The target was a response regulator from Flammeovirgaceae, possibly a single domain of it: MDNNNYLIVEDQDIETMVTSRLIKKWFPDLVSTEKRNGKEALEYLSNSKNKFPGMIMVDLIMPIMDGFEFLERYDKTFHSKHPNTIVIVFTTSINPRDKTKALSFKCVSGFLEKPIGKDELMKVLK

The starting nanobody, numbered sequentially like the target: QVQLVESGGGSVQAGGSLRLSCAASGSLSSFKLLAWFRQAPGKGREGVAVIVDIPLYVDAVKGRFTISQDNAKNTLYLQMNSLKPEDTAMYYCAATDSLSLRLNSAGRKSIDYWGQGTQVTVSS

Modelled complex:
Amino acid sequence: MDNNNYLIVEDQDIETMVTSRLIKKWFPDLVSTEKRNGKEALEYLSNSKNKFPGMIMVDLIMPIMDGFEFLERYDKTFHSKHPNTIVIVFTTSINPRDKTKALSFKCVSGFLEKPIGKDELMKVLK
Amino acid sequence: QVQLVESGGGSVQAGGSLRLSCAASGSLSSFKLLAWFRQAPGKGREGVAVIVDIPLYVDAVKGRFTISQDNAKNTLYLQMNSLKPEDTAMYYCAATDSLSLRLNSAGRKSIDYWGQGTQVTVSS
Repeated sequence: MDNNNYLIVEDQDIETMVTSRLIKKWFPDLVSTEKRNGKEALEYLSNSKNKFPGMIMVDLIMPIMDGFEFLERYDKTFHSKHPNTIVIVFTTSINPRDKTKALSFKCVSGFLEKPIGKDELMKVLK
Repeated sequence: QVQLVESGGGSVQAGGSLRLSCAASGSLSSFKLLAWFRQAPGKGREGVAVIVDIPLYVDAVKGRFTISQDNAKNTLYLQMNSLKPEDTAMYYCAATDSLSLRLNSAGRKSIDYWGQGTQVTVSS
């Protein structure tokens, strides 16, 4: 990771709280920014006043703009400019087509099942 | 299977208090997550409080609600103080390894066990 800031893209507040609490417990130096859908996440990333995150955790299933549409736009607009940003899909989906599709995006470094595990996250971060 | 039964709901005036209980037929300590959700009329079900390693609360209830568990009684609690009319809802306890509320038609995990709910009505 290029820095200690990371972005959580998750529409359910309770899922966001669980994820951010687990990460803070394991990696106290990491600082989250939280967005509720893909559209808000892309607006945040497009604003040059914001520090571009070292890691992005995005759920697949969200209202307004889902995780697949977010990944498609991220691949096109941001990935080449920020090759060191780690993009992780984190989801409750057990559909193998979702995993295959998520991993087909060039920007995606990992696919994690919720609730996230320390060892699985460490493997992606290293 | 684990069964969850909520109790302690009722009608109360604004500023009042209620304590909800969720009795489980099996061990609550076997689940990664224990939570309370609520659903107001015409709204979706939303998470209110969860125990991970510590209790966590959504902003709307922080400082007013306290989630706790008693493993000896196999019971989850929600102490609700300084109640407001907007707290009016059906309250559900949940024991799960996931907190997603999305319907899963093909392959997404849902919350493993729900109670039937207990009604909380807060009048002004």

All structures here were computed rather than measured, so every effect on binding is a prediction.

Introducing L33Y and A35L into the binder's CDR1 left its predicted affinity about unchanged. Y33 kept the leucine's contact with target V18 and reached target P115, while L35 only grazed target I14. Binder L101 picked up target Q12, but a backbone hydrogen bond between binder S100 and target E15 was lost. The gains and the loss may have cancelled, and the starting design remained the running best.

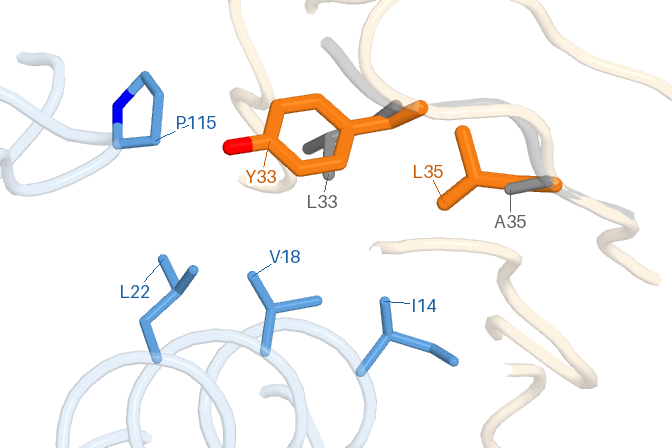
L33Y and A35L, with old side chains in gray, new ones in orange, and target I14, V18, L22 and P115 in blue. Here and below, any dashes link polar atoms that lie close in one sampled model; the text counts only contacts that most of the models share.

Under D53V, in CDR2, the modelled affinity dropped sharply. The aspartate had formed a salt bridge with R21 on a target helix, and with valine the binder could not be placed reliably. Losing that charge pair was the likely cause, and D53 stayed.

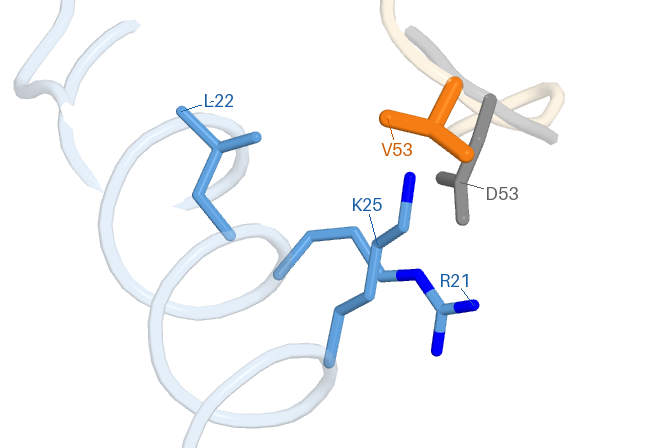
D53V overlaid on the earlier pose, with target R21, L22 and K25.

With D97R in CDR3, the binder was predicted to bind more readily, and this mutant became the running best. D97 had only brushed target K114 and P115, and R97 made no lasting contact, but the pose shifted. Binder V52 gained target R21, binder S98 settled against target P115, and binder L99 traded target I14 for L22. Binder S100 lost its backbone hydrogen bond with target E15 and its packing against target T92. Any benefit was presumably indirect.

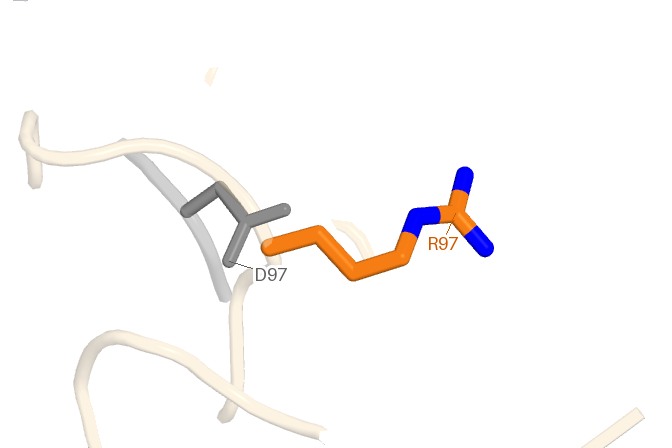
D97R, with the old binder overlaid on the new pose and no target residue near enough to draw.

As I read the models, R102K with N104D was a large gain for binding, and both were carried forward. In the running best, R102 already formed salt bridges with the target's acidic E10, D11 and D59. K102 kept these, along with hydrogen bonds involving target E15 and I61, and added packing against E10, although target K114 remained a nearby like charge. N104 had no stable contact, and D104 lay just within reach of target I61 and T92. Lysine's smaller charged group may have fitted the acidic cluster better, but the credit could not be divided between the mutations.

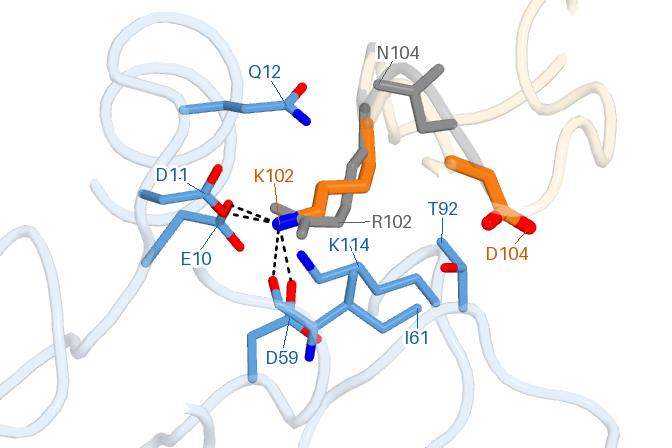
R102K and N104D with target E10, D11, D59, I61, T92 and K114.

The expected effect of L99Y on affinity was negligible. Either side chain rested against target L22, so the larger ring apparently offered little that leucine did not. A salt bridge appeared between binder D53 and target K25, but the running best was unchanged.

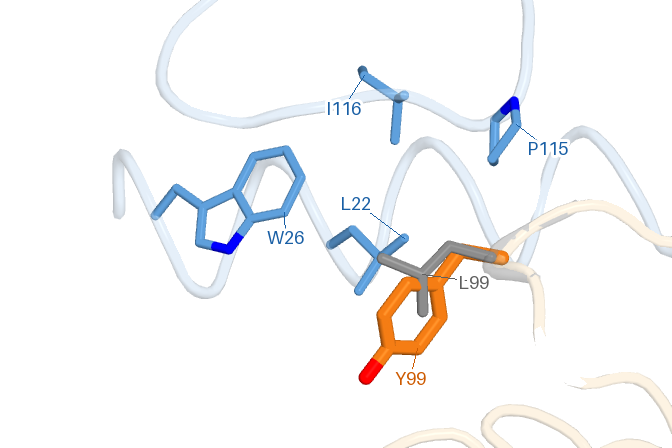
L99Y with target L22, W26, P115 and I116.

Introducing L56K into CDR2 greatly decreased the predicted affinity. Leucine had lain against target M17 and R21; lysine kept M17 and hydrogen-bonded to target S20. The pose shifted, adding some packing but costing contacts with target E15, L22 and K25 and bringing binder E46 near the similarly charged target D13. A positive charge probably sat poorly beside target R21, and L56 was retained.

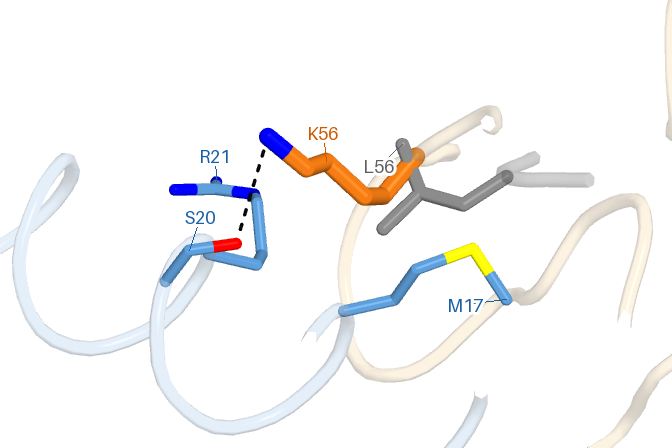
L56K with target M17, S20 and R21.

Under S98G, in CDR3, the computed affinity hardly moved. Serine and glycine both only skimmed target P115, which suggested that this side chain contributed little. The mutation was not kept.

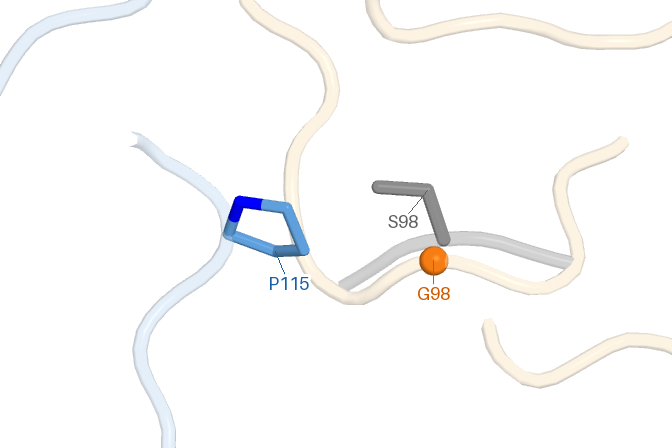
S98G beside target P115.

Carrying L99Y and K102P, the binder was predicted to bind far less readily, and the pair was dropped. Y99 still met target L22, but P102 held none of the lysine's salt bridges, hydrogen bonds or packing. Since L99Y alone had been neutral, the damage pointed to K102P. Proline offered no charge to the acidic cluster and may also have distorted the loop.

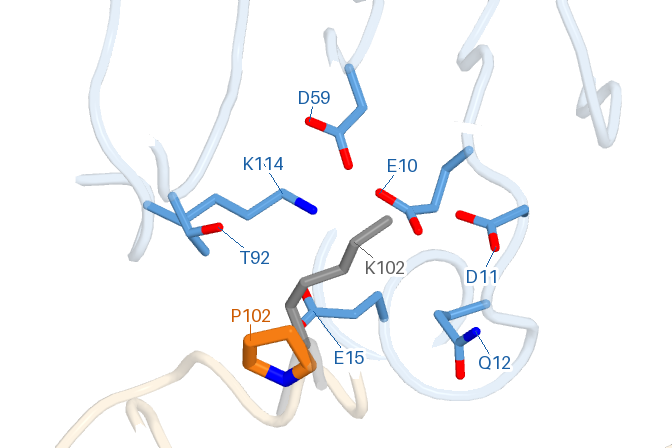
K102P with target E10, D11, Q12, E15 and D59.

To my eye, L101K was a large predicted loss for binding. This CDR3 leucine had packed against target I14 and V18 and made a backbone hydrogen bond with target E15, whereas the mutant had no trustworthy pose. That hydrophobic face of the helix presumably could not accommodate a charge, so leucine stayed.

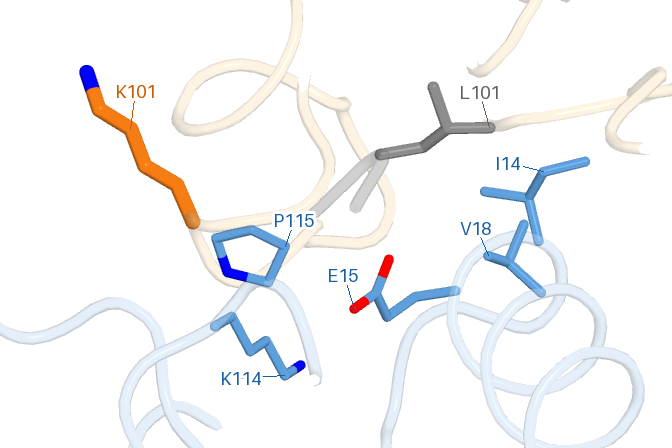
L101K overlaid on the earlier pose, with target I14, E15 and V18.

The modelled effect of S100Y on affinity was strongly detrimental, and it was discarded. Serine had hydrogen-bonded to target E15 and touched P115, while tyrosine lay against target E113 in a shifted pose. CDR3 found new contacts with target P115 and T92, but packing against target R21, L22 and K25 was lost. The ring was probably too bulky for the serine's place.

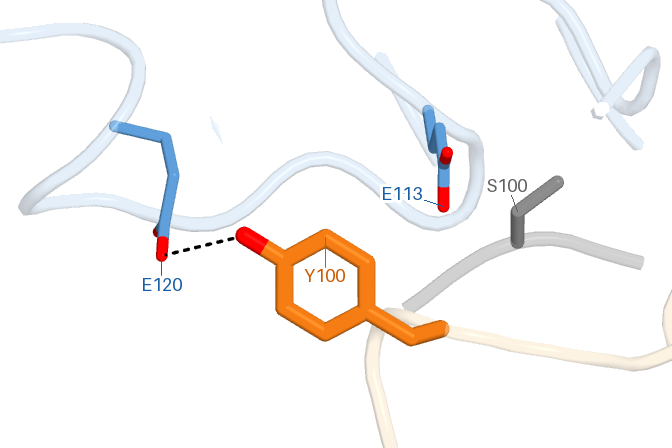
S100Y with target E113 and E120, the old binder overlaid on the new pose.

Introducing D53N and L101F together lowered the predicted affinity steeply, and neither was kept. D53 had paired with target R21 and leaned on K25, and L101 had covered target I14 and V18. The mutant could not be positioned with confidence, so the lost charge, the added bulk or both could have been responsible.

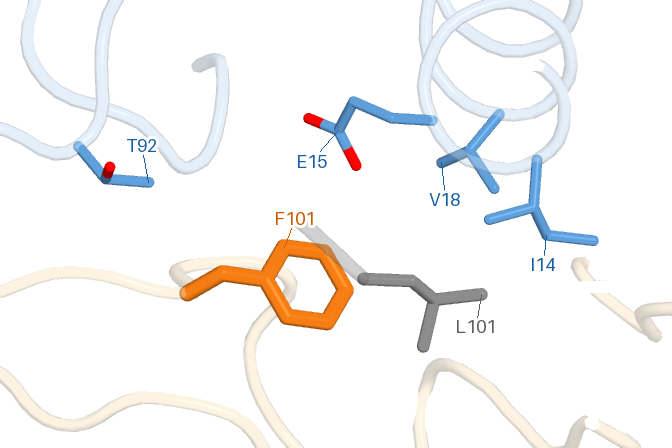
L101F from the double mutant, overlaid on the earlier pose, with target I14, E15, V18 and T92.

Under L103N, in CDR3, the computed affinity moved downward, and leucine was retained. The residue's backbone hydrogen bond switched from target Q12 to T92, and binder K102 lost its backbone hydrogen bond with target E15. A new salt bridge from binder D53 to target K25 apparently did not make up for disturbing the loop around K102.

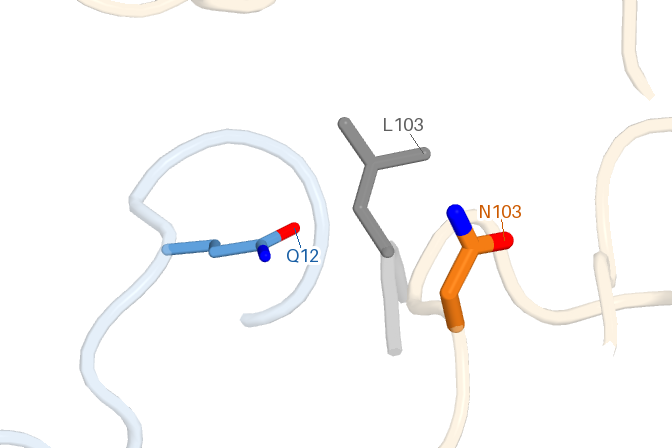
L103N beside target Q12.

With R108K in CDR3, the binder was expected to bind more readily, and this became the running best. Arginine had rested against target I94. K108 instead packed against target T92, shared a main-chain hydrogen bond with it, and hydrogen-bonded to the backbone of target K114. With the charge unchanged, the gain plausibly came from a better fit against these target loops.

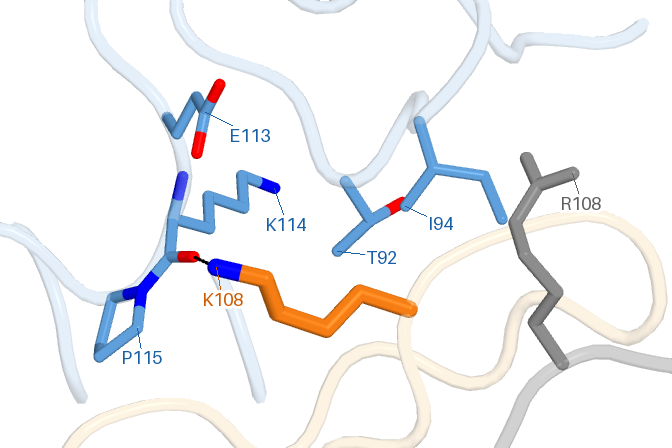
R108K with target T92, I94 and K114, the old binder overlaid on the new pose.

As I saw it, D104L was a heavy loss for predicted binding. In the running best, D104 now hydrogen-bonded to target T92 and packed against it, while the leucine mutant found no dependable pose. A nonpolar side chain could not supply that bond, which may explain the loss, and D104 stayed.

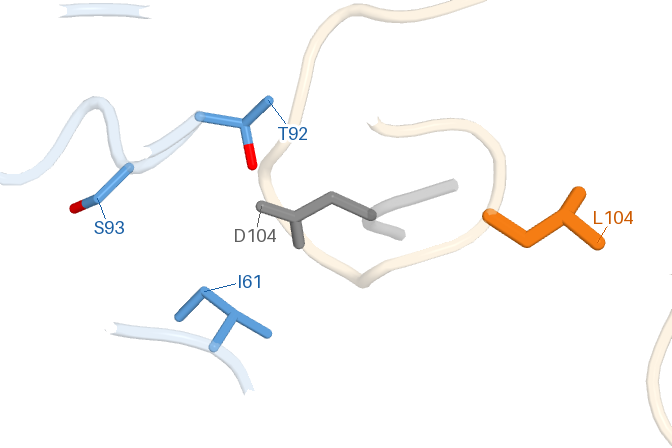
D104L overlaid on the earlier pose, with target I61, T92 and S93.

The predicted effect of L101F alone on affinity was detrimental, so it was not adopted. Phenylalanine kept target I14 and the backbone hydrogen bond with target E15, but lost target V18. Nearby, binder S100, L103 and D104 gave up interactions with target P115, Q12 and T92, respectively, despite gains elsewhere at target D13 and K25. The ring seemed to fit less well than leucine and to unsettle its neighbours.

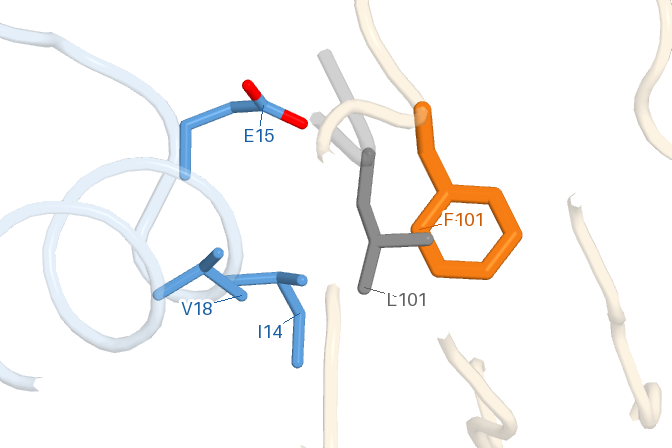
L101F with target I14, E15 and V18.

Introducing Y57H into CDR2 left the modelled affinity essentially unchanged. Both rings made only glancing contact with target M17, as one might expect at the rim of an interface. Binder V58 gained packing against target D13 and I14 without clear benefit, and the running best stood.

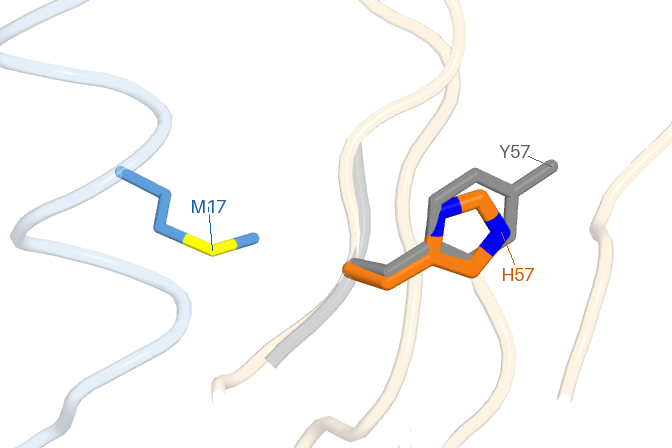
Y57H beside target M17.

Under D53N and A106G, the predicted affinity fell a long way, and both were dropped. N53 reduced the salt bridge with target R21 to a hydrogen bond and no longer touched target K25. In CDR3, alanine and glycine alike scarcely reached target I94. The lost charge was the likelier cause, in keeping with D53V, although a more flexible loop could not be excluded.

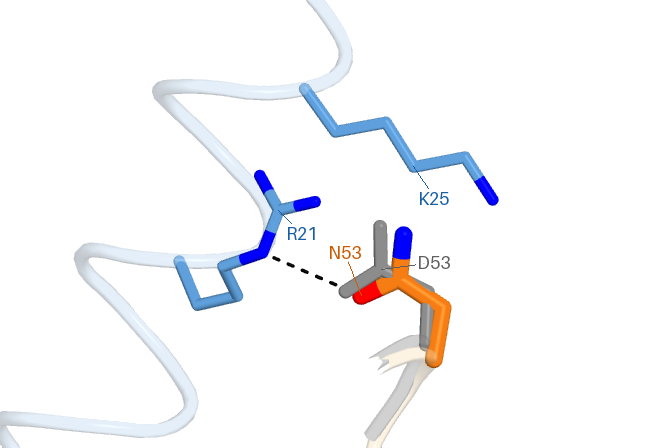
D53N with target R21 and K25.

The best design overall carried D97R, R102K, N104D and R108K, had a confidently modelled interface, and was predicted to bind far better than the start: QVQLVESGGGSVQAGGSLRLSCAASGSLSSFKLLAWFRQAPGKGREGVAVIVDIPLYVDAVKGRFTISQDNAKNTLYLQMNSLKPEDTAMYYCAATRSLSLKLDSAGKKSIDYWGQGTQVTVSS

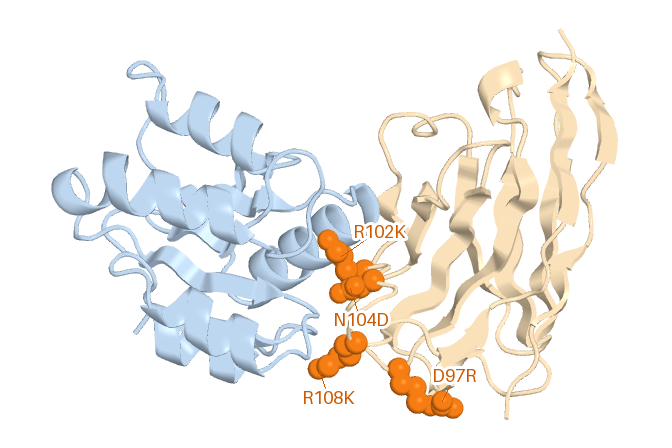
The final complex, with the target in pale blue, the binder in pale orange and the mutated side chains as orange spheres.

Taken together, the predictions favored a binder that covered the target helix with nonpolar side chains and met the adjoining acidic cluster and loops with polar ones. Binder L33, F37, V50, V52, I54, L56, V58, L99 and L101 lay across target I14, M17, V18, R21 and L22, with aspartate preferred at binder position 53 to pair with target R21. In CDR3, the models favored lysine at 102 for target E10, D11 and D59, a small hydrogen-bonding residue at 100 for target E15, leucine at 103, and aspartate at 104 and lysine at 108 around target T92. Arginine was preferred to aspartate at binder position 97 despite making no steady contact, while the substitutions at 57, 98 and 99 mattered little. On the binder, the predictions argued against lysine at 56 or 101, aromatic bulk at 100 or 101, proline at 102, leucine at 104, and removing the charge at 53.